# Nanobody mutations at the surface of SdhE

The target is SdhE, an FAD assembly factor from Pseudomonadota, possibly represented here by one domain. The site lies on its helices and adjoining loops, where arginines and acidic residues mix with a tryptophan and several leucines. All structures and outcomes below come from a prediction model rather than experiment, so real binding may differ.

Target sequence: MDERAVERLKWRSRRGLLELDIVFERYWKLNGGEMAAAEAKVLEALLLLPDNDLLDLVMGRARAKDAASAALVEKLKAV

Starting nanobody (VHH) sequence: QVQLQESGGGLVQAGGSLRLSCAASGNIFIIAGMGWYRQAPGKEREFVAAIDYRGRLYYADSVKGRFTISRDNAKNTVYLQMNSLKPEDTAVYYCASEKEEYWGQGTQVTVSS

The predicted pose of the binder on its target:
């Protein structure tokens, strides 16, 4: 895993919405610097979502449209 | 609307320093995450450094210890202090917003040996 990609994703996950920031802080603590390239690609796509849409997914108020996104969303919900 | 303008690029000898500026303009002062990227000819654009909305700093390993990102909220400007420059740092440097929705035009940095 390219460390530059992980640092960028860490930065982009800091959205300024408390609930999301807490979820991602926990996610990175558990996934600290080792991250599969496939998961990184899915996370990058999720981070393109508006903050409230991403929050809705993580809080279980909305459902992801494909299996890869759904899997990552379930991982984010479990942190 | 937000516009980003880079400045401070130029030609510098290896071992030298440059400070890049990224000035943001618009009708509303926005305290948001801002980042620097660079692209050398024929290469993919790569992440360099960023500062988030709370002031936490992020660096690519290749620049850690040599580059320092900082922010001046009063001037709505983010800086990239580049020290101990190497020929490998030669690239066009771009600033961008956190969601990568807004990008500057780029400023050329050339490091001669």

Numbering is sequential along each chain and follows no antibody scheme. Every mutation is in the binder, and each mutant is built on and compared with the best design so far, called the working design.

## R54->S

R54 lies in CDR2 and has no assignable contacts, because the starting design cannot be placed reliably on the target. Serine here is predicted to strengthen binding, and the mutant becomes the working design. S54 hydrogen-bonds to target R14. Removing a long, positive side chain probably eases the approach to this arginine.

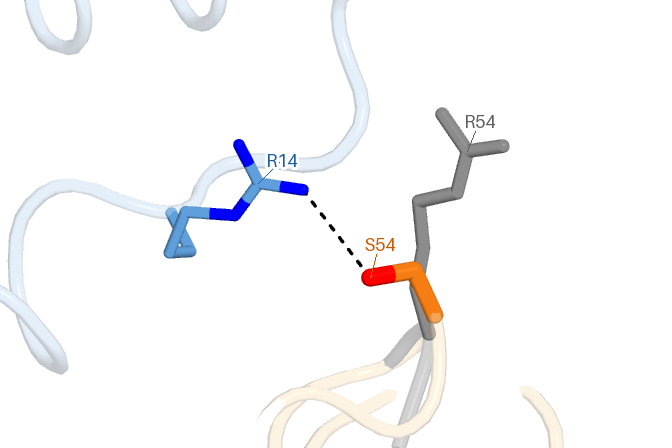
R54->S beside target R14, with the old side chain gray, the new one orange and the target blue. Each close-up shows one of several predicted models, with close polar atoms joined by dashes; some don't hold up in repeat predictions, and the text doesn't count them.

## Y53->R + S54->Y + Y58->W

In CDR2, Y53 hydrogen-bonds to target R14 and D21 and rests against both and G16. S54 bonds to R14, and Y58 lies against target E7, K10 and W11. The triple mutant is far inferior by the score and has no dependable binding mode. Added bulk and charge near target R14 could both contribute.

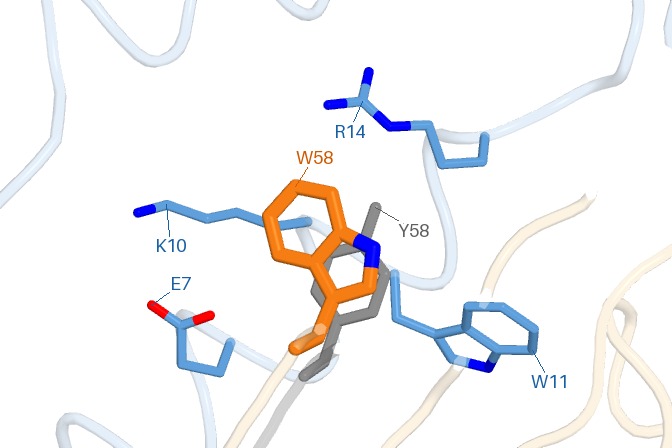
Y58->W with target E7, K10, W11 and R14.

## A50->I + K99->L

A50 in CDR2 sits against target W11, while K99 in CDR3 forms a salt bridge with target D51, close to the like-charged R15. The pair is expected to hurt badly, and the model no longer settles on a placement. Isoleucine may crowd the tryptophan, and leucine cannot form the salt bridge.

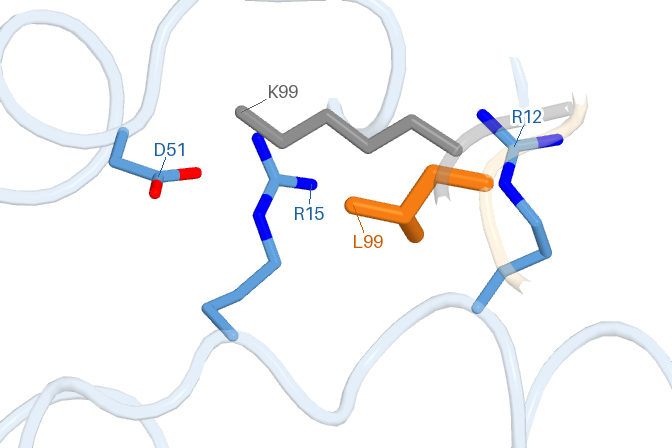
K99->L laid onto the earlier pose, with target R12, R15 and D51.

## Y53->A

This mutation removes only the tyrosine that spans target R14, G16 and D21. Predicted binding weakens, and the pose becomes uncertain. Alanine offers neither a ring for packing nor a hydroxyl for hydrogen bonding, which suggests that Y53 anchors CDR2.

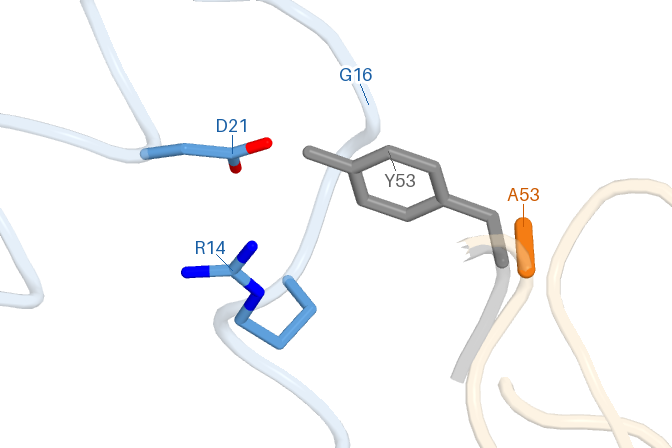
Y53->A with target R14, G16 and D21.

## I31->T + K99->R

I31 in CDR1 has no consistent contact, and K99 pairs with target D51. The score is essentially unchanged, so the working design stays. T31 is equally uninvolved. R99 keeps the salt bridge, packs against target R15 and bonds to its backbone, but these additions bring no evident gain.

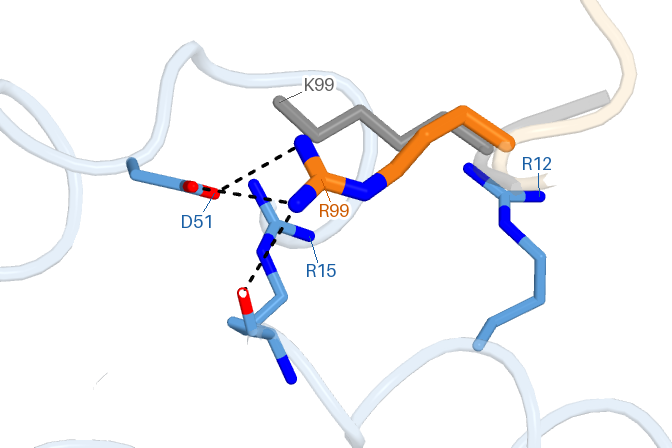
K99->R with target R12, R15 and D51.

## Y59->L + E98->N

Y59 in CDR2 only grazes target E7, and E98 in CDR3 brushes target W11, R14 and R15. Together the mutations are predicted to boost binding greatly, and both are carried forward.

N98 hydrogen-bonds to the backbone of target W11, packs against W11 and R12, and bonds to R12 through its own backbone. Binder K99 now rests on target R15, while L59 lightly touches target E3 and E7. The short, neutral amide seems to fit closely against the helix, although its contribution is not separated from that of L59.

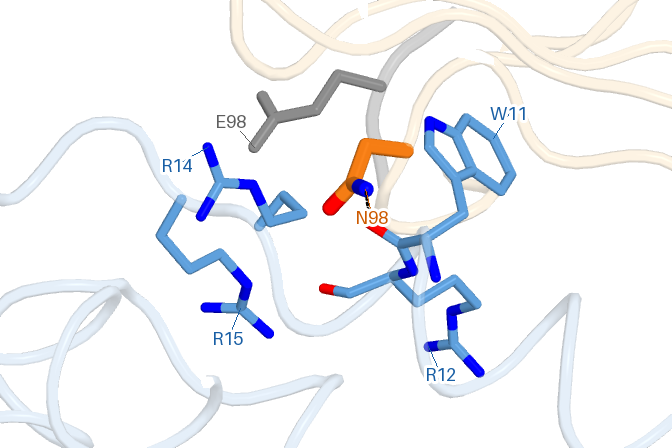
E98->N with target W11, R12, R14 and R15.

## A32->N

A32 in CDR1 makes no lasting contact with the target. Asparagine leaves predicted binding about the same and is not retained. It just reaches target R14 and R15, apparently too loosely to matter.

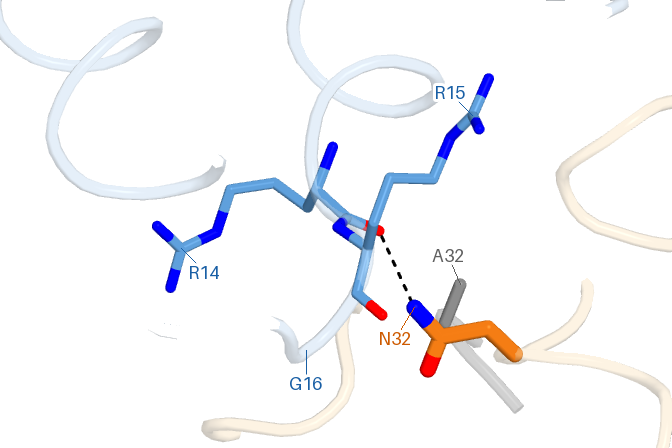
A32->N with target R14, R15 and G16.

## D52->N + R56->N

Both CDR2 residues form salt bridges: D52 with target R14, against which it also packs, and R56 with target E25. The double mutant is expected to hurt severely and cannot be positioned with confidence. Neutral amides give up both charge pairs, a likely cause, though the cost of each is unknown.

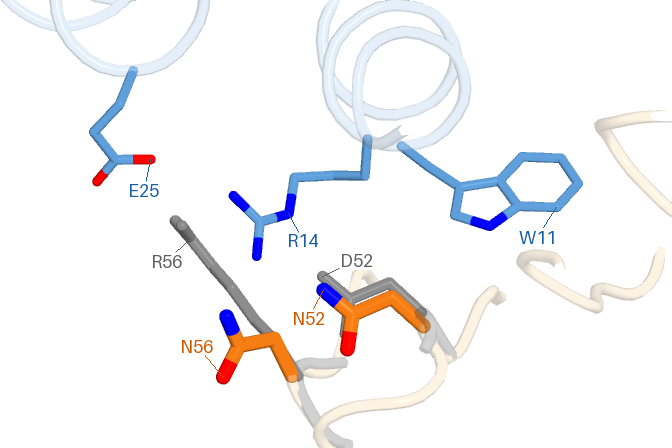
D52->N + R56->N laid onto the earlier pose, with target W11, R14 and E25.

## A32->G + A96->E

A32 is out of steady contact, and A96 in CDR3 skims target W11. This mutant is inferior by the score.

G32 remains uninvolved, while E96 packs on target W11 and forms salt bridges with R8 and R12. Binder K99 gains a bond to the target R15 backbone, and binder E101 meets target L48. However, framework Y37 loses its packing on target R8 and W11, and framework F47 leaves W11. The new charge pairs may not repay that lost aromatic packing.

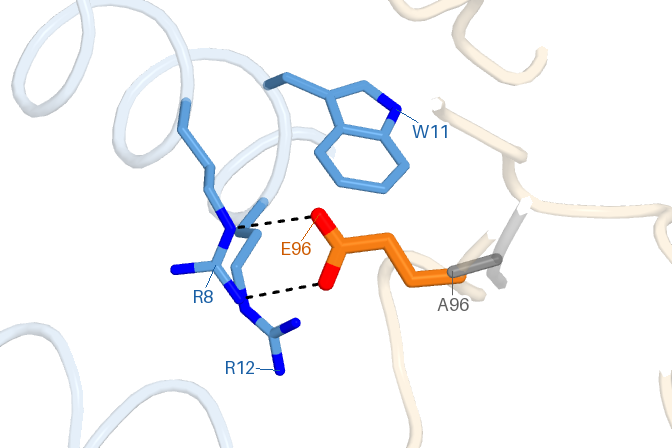
A96->E with target R8, W11 and R12.

## S97->W + N98->V

In CDR3, S97 sits at the edge of target W11, and N98 bonds to W11 and R12. The pair is predicted to diminish binding sharply, leaving no reliable pose. Valine cannot make a side-chain hydrogen bond, and a tryptophan may be too large for position 97.

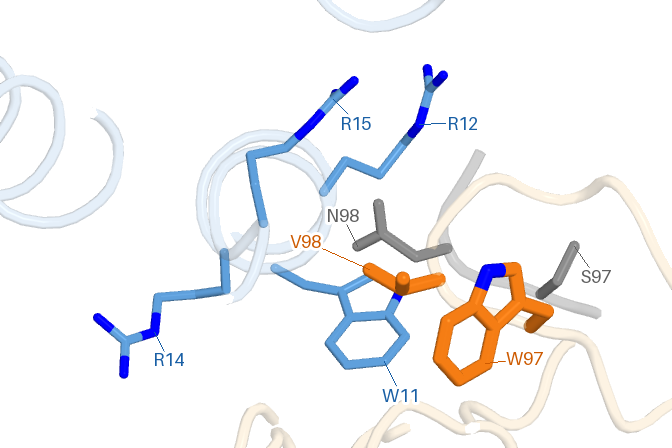
S97->W + N98->V with target W11, R12, R14 and R15.

## S54->L + L59->N

S54 now only brushes target R14, and L59 is in marginal contact with target E3 and E7. Predicted binding falls steeply. L54 still grazes R14 and N59 grazes E7, but binder Y53 loses its hydrogen bond to R14. A disturbed CDR2 is plausible, although such modest contact changes do not fully explain the drop.

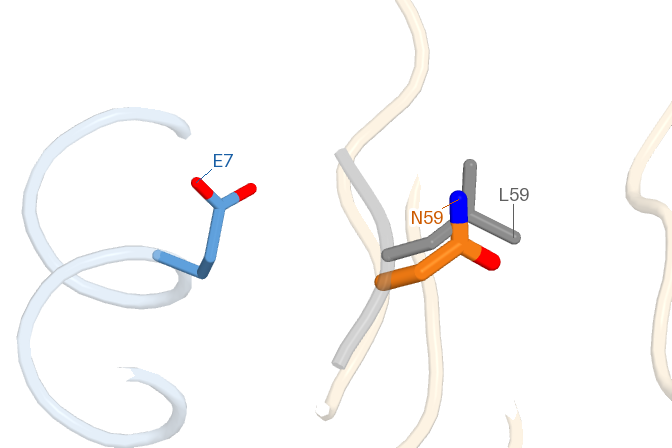
L59->N with target E7.

## Y58->W

Y58, which packs against target E7, K10 and W11, is now changed alone. Tryptophan is expected to hurt. It keeps those partners and adds target R14, so the contacts do not account for the result.

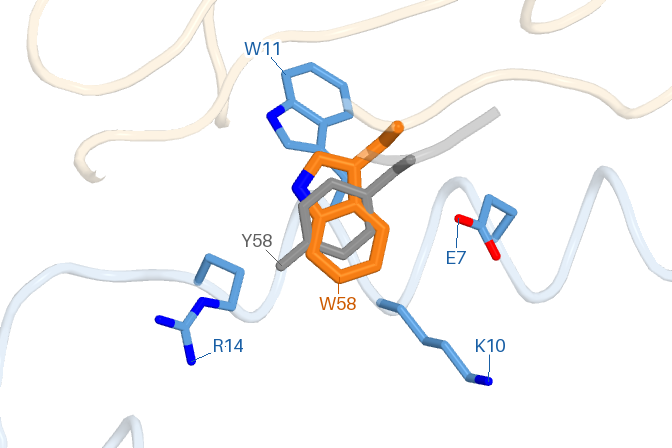
Y58->W with target E7, K10, W11 and R14.

## L59->Y + N98->P

L59 lightly touches target E3 and E7, while N98 hydrogen-bonds to target W11 and R12. The combination is predicted to weaken binding.

Y59 grazes E7, and P98 keeps only the packing on W11. Binder Y37 loses contact with target R8, binder Y58 with target E7, and binder D61 no longer bonds to target E3. Proline has neither a polar side chain nor a backbone NH, which may loosen the hold on the helix.

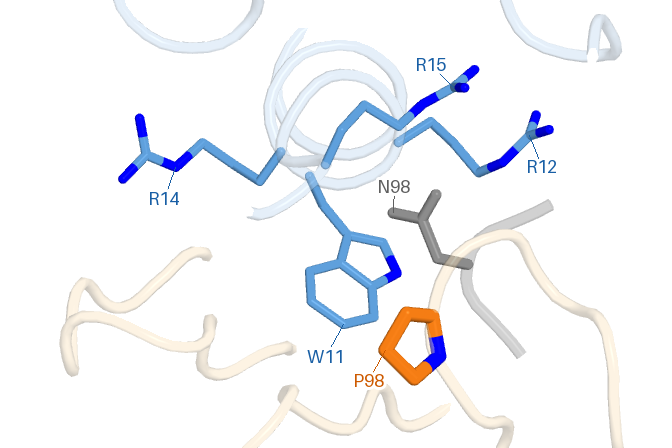
N98->P with target W11, R12, R14 and R15.

## A50->L + D52->E + S97->Y

A50 packs on target W11, S97 skims it, and D52 pairs with target R14. By the score, this mutant is much inferior. The nanobody takes a different pose, in which E52 lies against target R61 and neither L50 nor Y97 holds a contact. All three side chains grow, so the original site probably cannot accommodate them together.

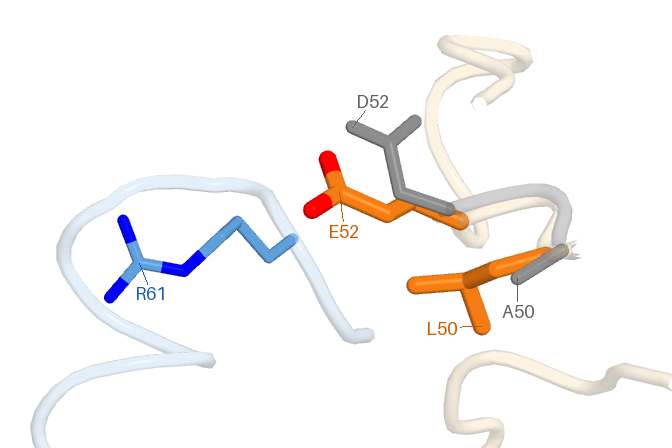
A50->L + D52->E with the old binder laid onto the new pose, and target R61.

## Y53->R

Y53 bonds to target R14 and D21 and packs along R14, R15, G16 and D21. Arginine alone is predicted to diminish binding. R53 makes only glancing contact with R15 and G16 and forms no salt bridge with D21. As with alanine, losing the ring and hydroxyl is the likely cost, and the target's arginines may also repel the new charge.

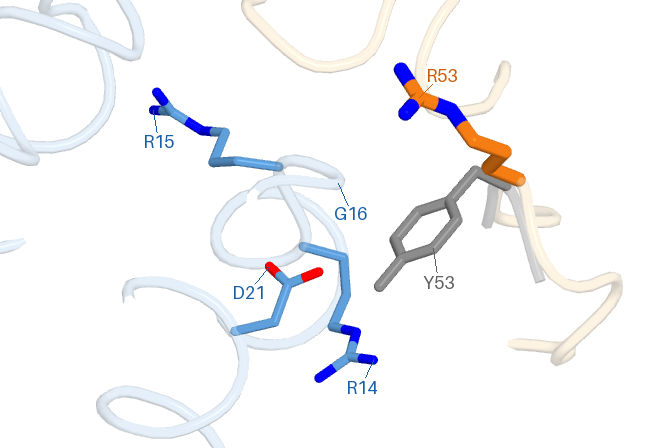
Y53->R with target R14, R15, G16 and D21.

## F29->S + A32->N + K99->R

F29 and A32 in CDR1 have no stable contacts. K99 lies against target R15 and pairs with target D51. This set is expected to help, and it becomes the working design.

S29 stays off the interface, while N32 bonds to the backbones of target R14 and R15 and packs on R15. R99 gives up the salt bridge, instead bonding to the backbones of target L48 and L49 and packing on R15, L49 and P50. Neither A32->N nor K99->R appeared to help earlier, so the gain may depend on their combination, on the changed background or on S29.

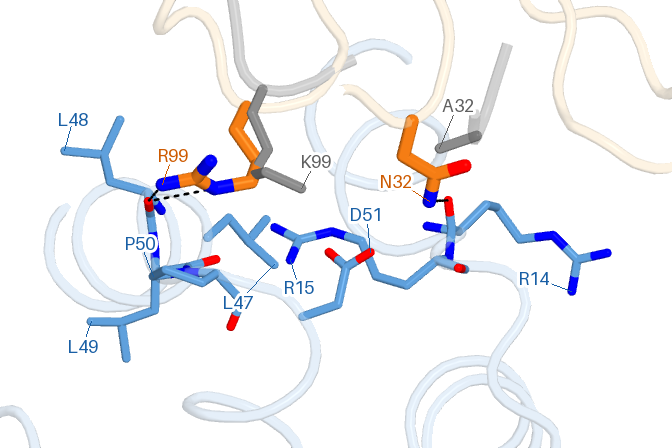
A32->N + K99->R with target R14, R15 and L47 through D51.

## N32->S + L59->Y

N32 bonds to the backbones of target R14 and R15, and L59 brushes target E3 and E7. The mutant is predicted to weaken binding.

S32 has no steady partner, Y59 makes the same light contacts as leucine, and binder R99 loses its packing on target L49. Binder Y37, I51 and Y53 gain contacts with target R8, W11 and R15, respectively, evidently without compensating. Serine may be too short to reach the loop, though an effect of Y59 cannot be excluded.

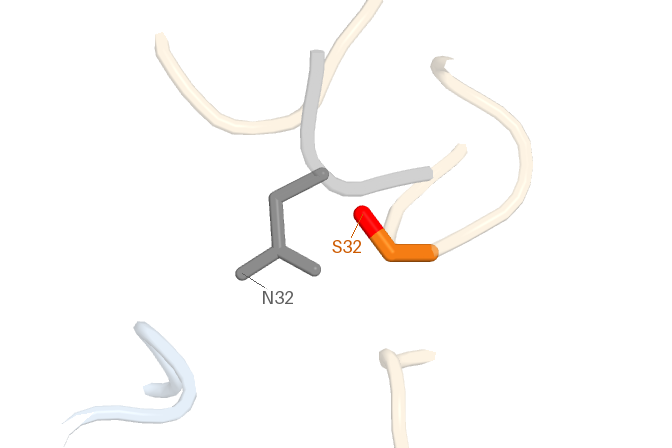
N32->S with the old binder laid onto the new pose, and no target residue near enough to draw.

## The final design

The best design carries F29->S + A32->N + R54->S + Y59->L + E98->N + K99->R. It is far superior to the start by the score, and its interface is predicted with confidence.

Final sequence: QVQLQESGGGLVQAGGSLRLSCAASGNISIINGMGWYRQAPGKEREFVAAIDYSGRLYLADSVKGRFTISRDNAKNTVYLQMNSLKPEDTAVYYCASNREEYWGQGTQVTVSS

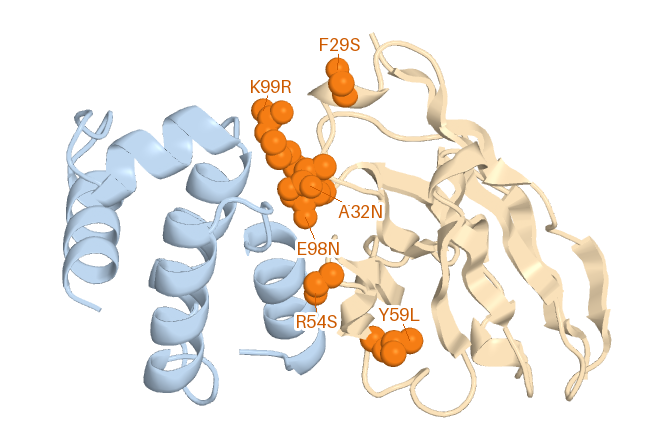
The final complex, with the target pale blue, the binder pale orange and the side chains that differ from the start as orange spheres.

## What the target wants from a binder

The predictions favor a binder that surrounds target W11 with aromatic residues (Y37, F47 and Y58) and a small A50. At target R14, they favor a short acid at binder position 52, tyrosine at 53, which also reaches target D21, and a small polar residue at 54.

The target's exposed backbone appears to suit hydrogen-bonding side chains: binder N98 at W11, N32 at R14 and R15, and R99 at L48 and L49. Binder acids complement the surrounding arginines in the final model, with E46 at target R4 and E100 at target R8 and R12.

The predictions disfavor alanine or arginine at binder position 53 and tryptophan at 58. With less certainty, because the mutations came in groups, they disfavor bulk at 50, 54 and 97, nonpolar residues at 98 and 99, neutralizing both 52 and 56, and new salt bridges that cost aromatic packing on target W11.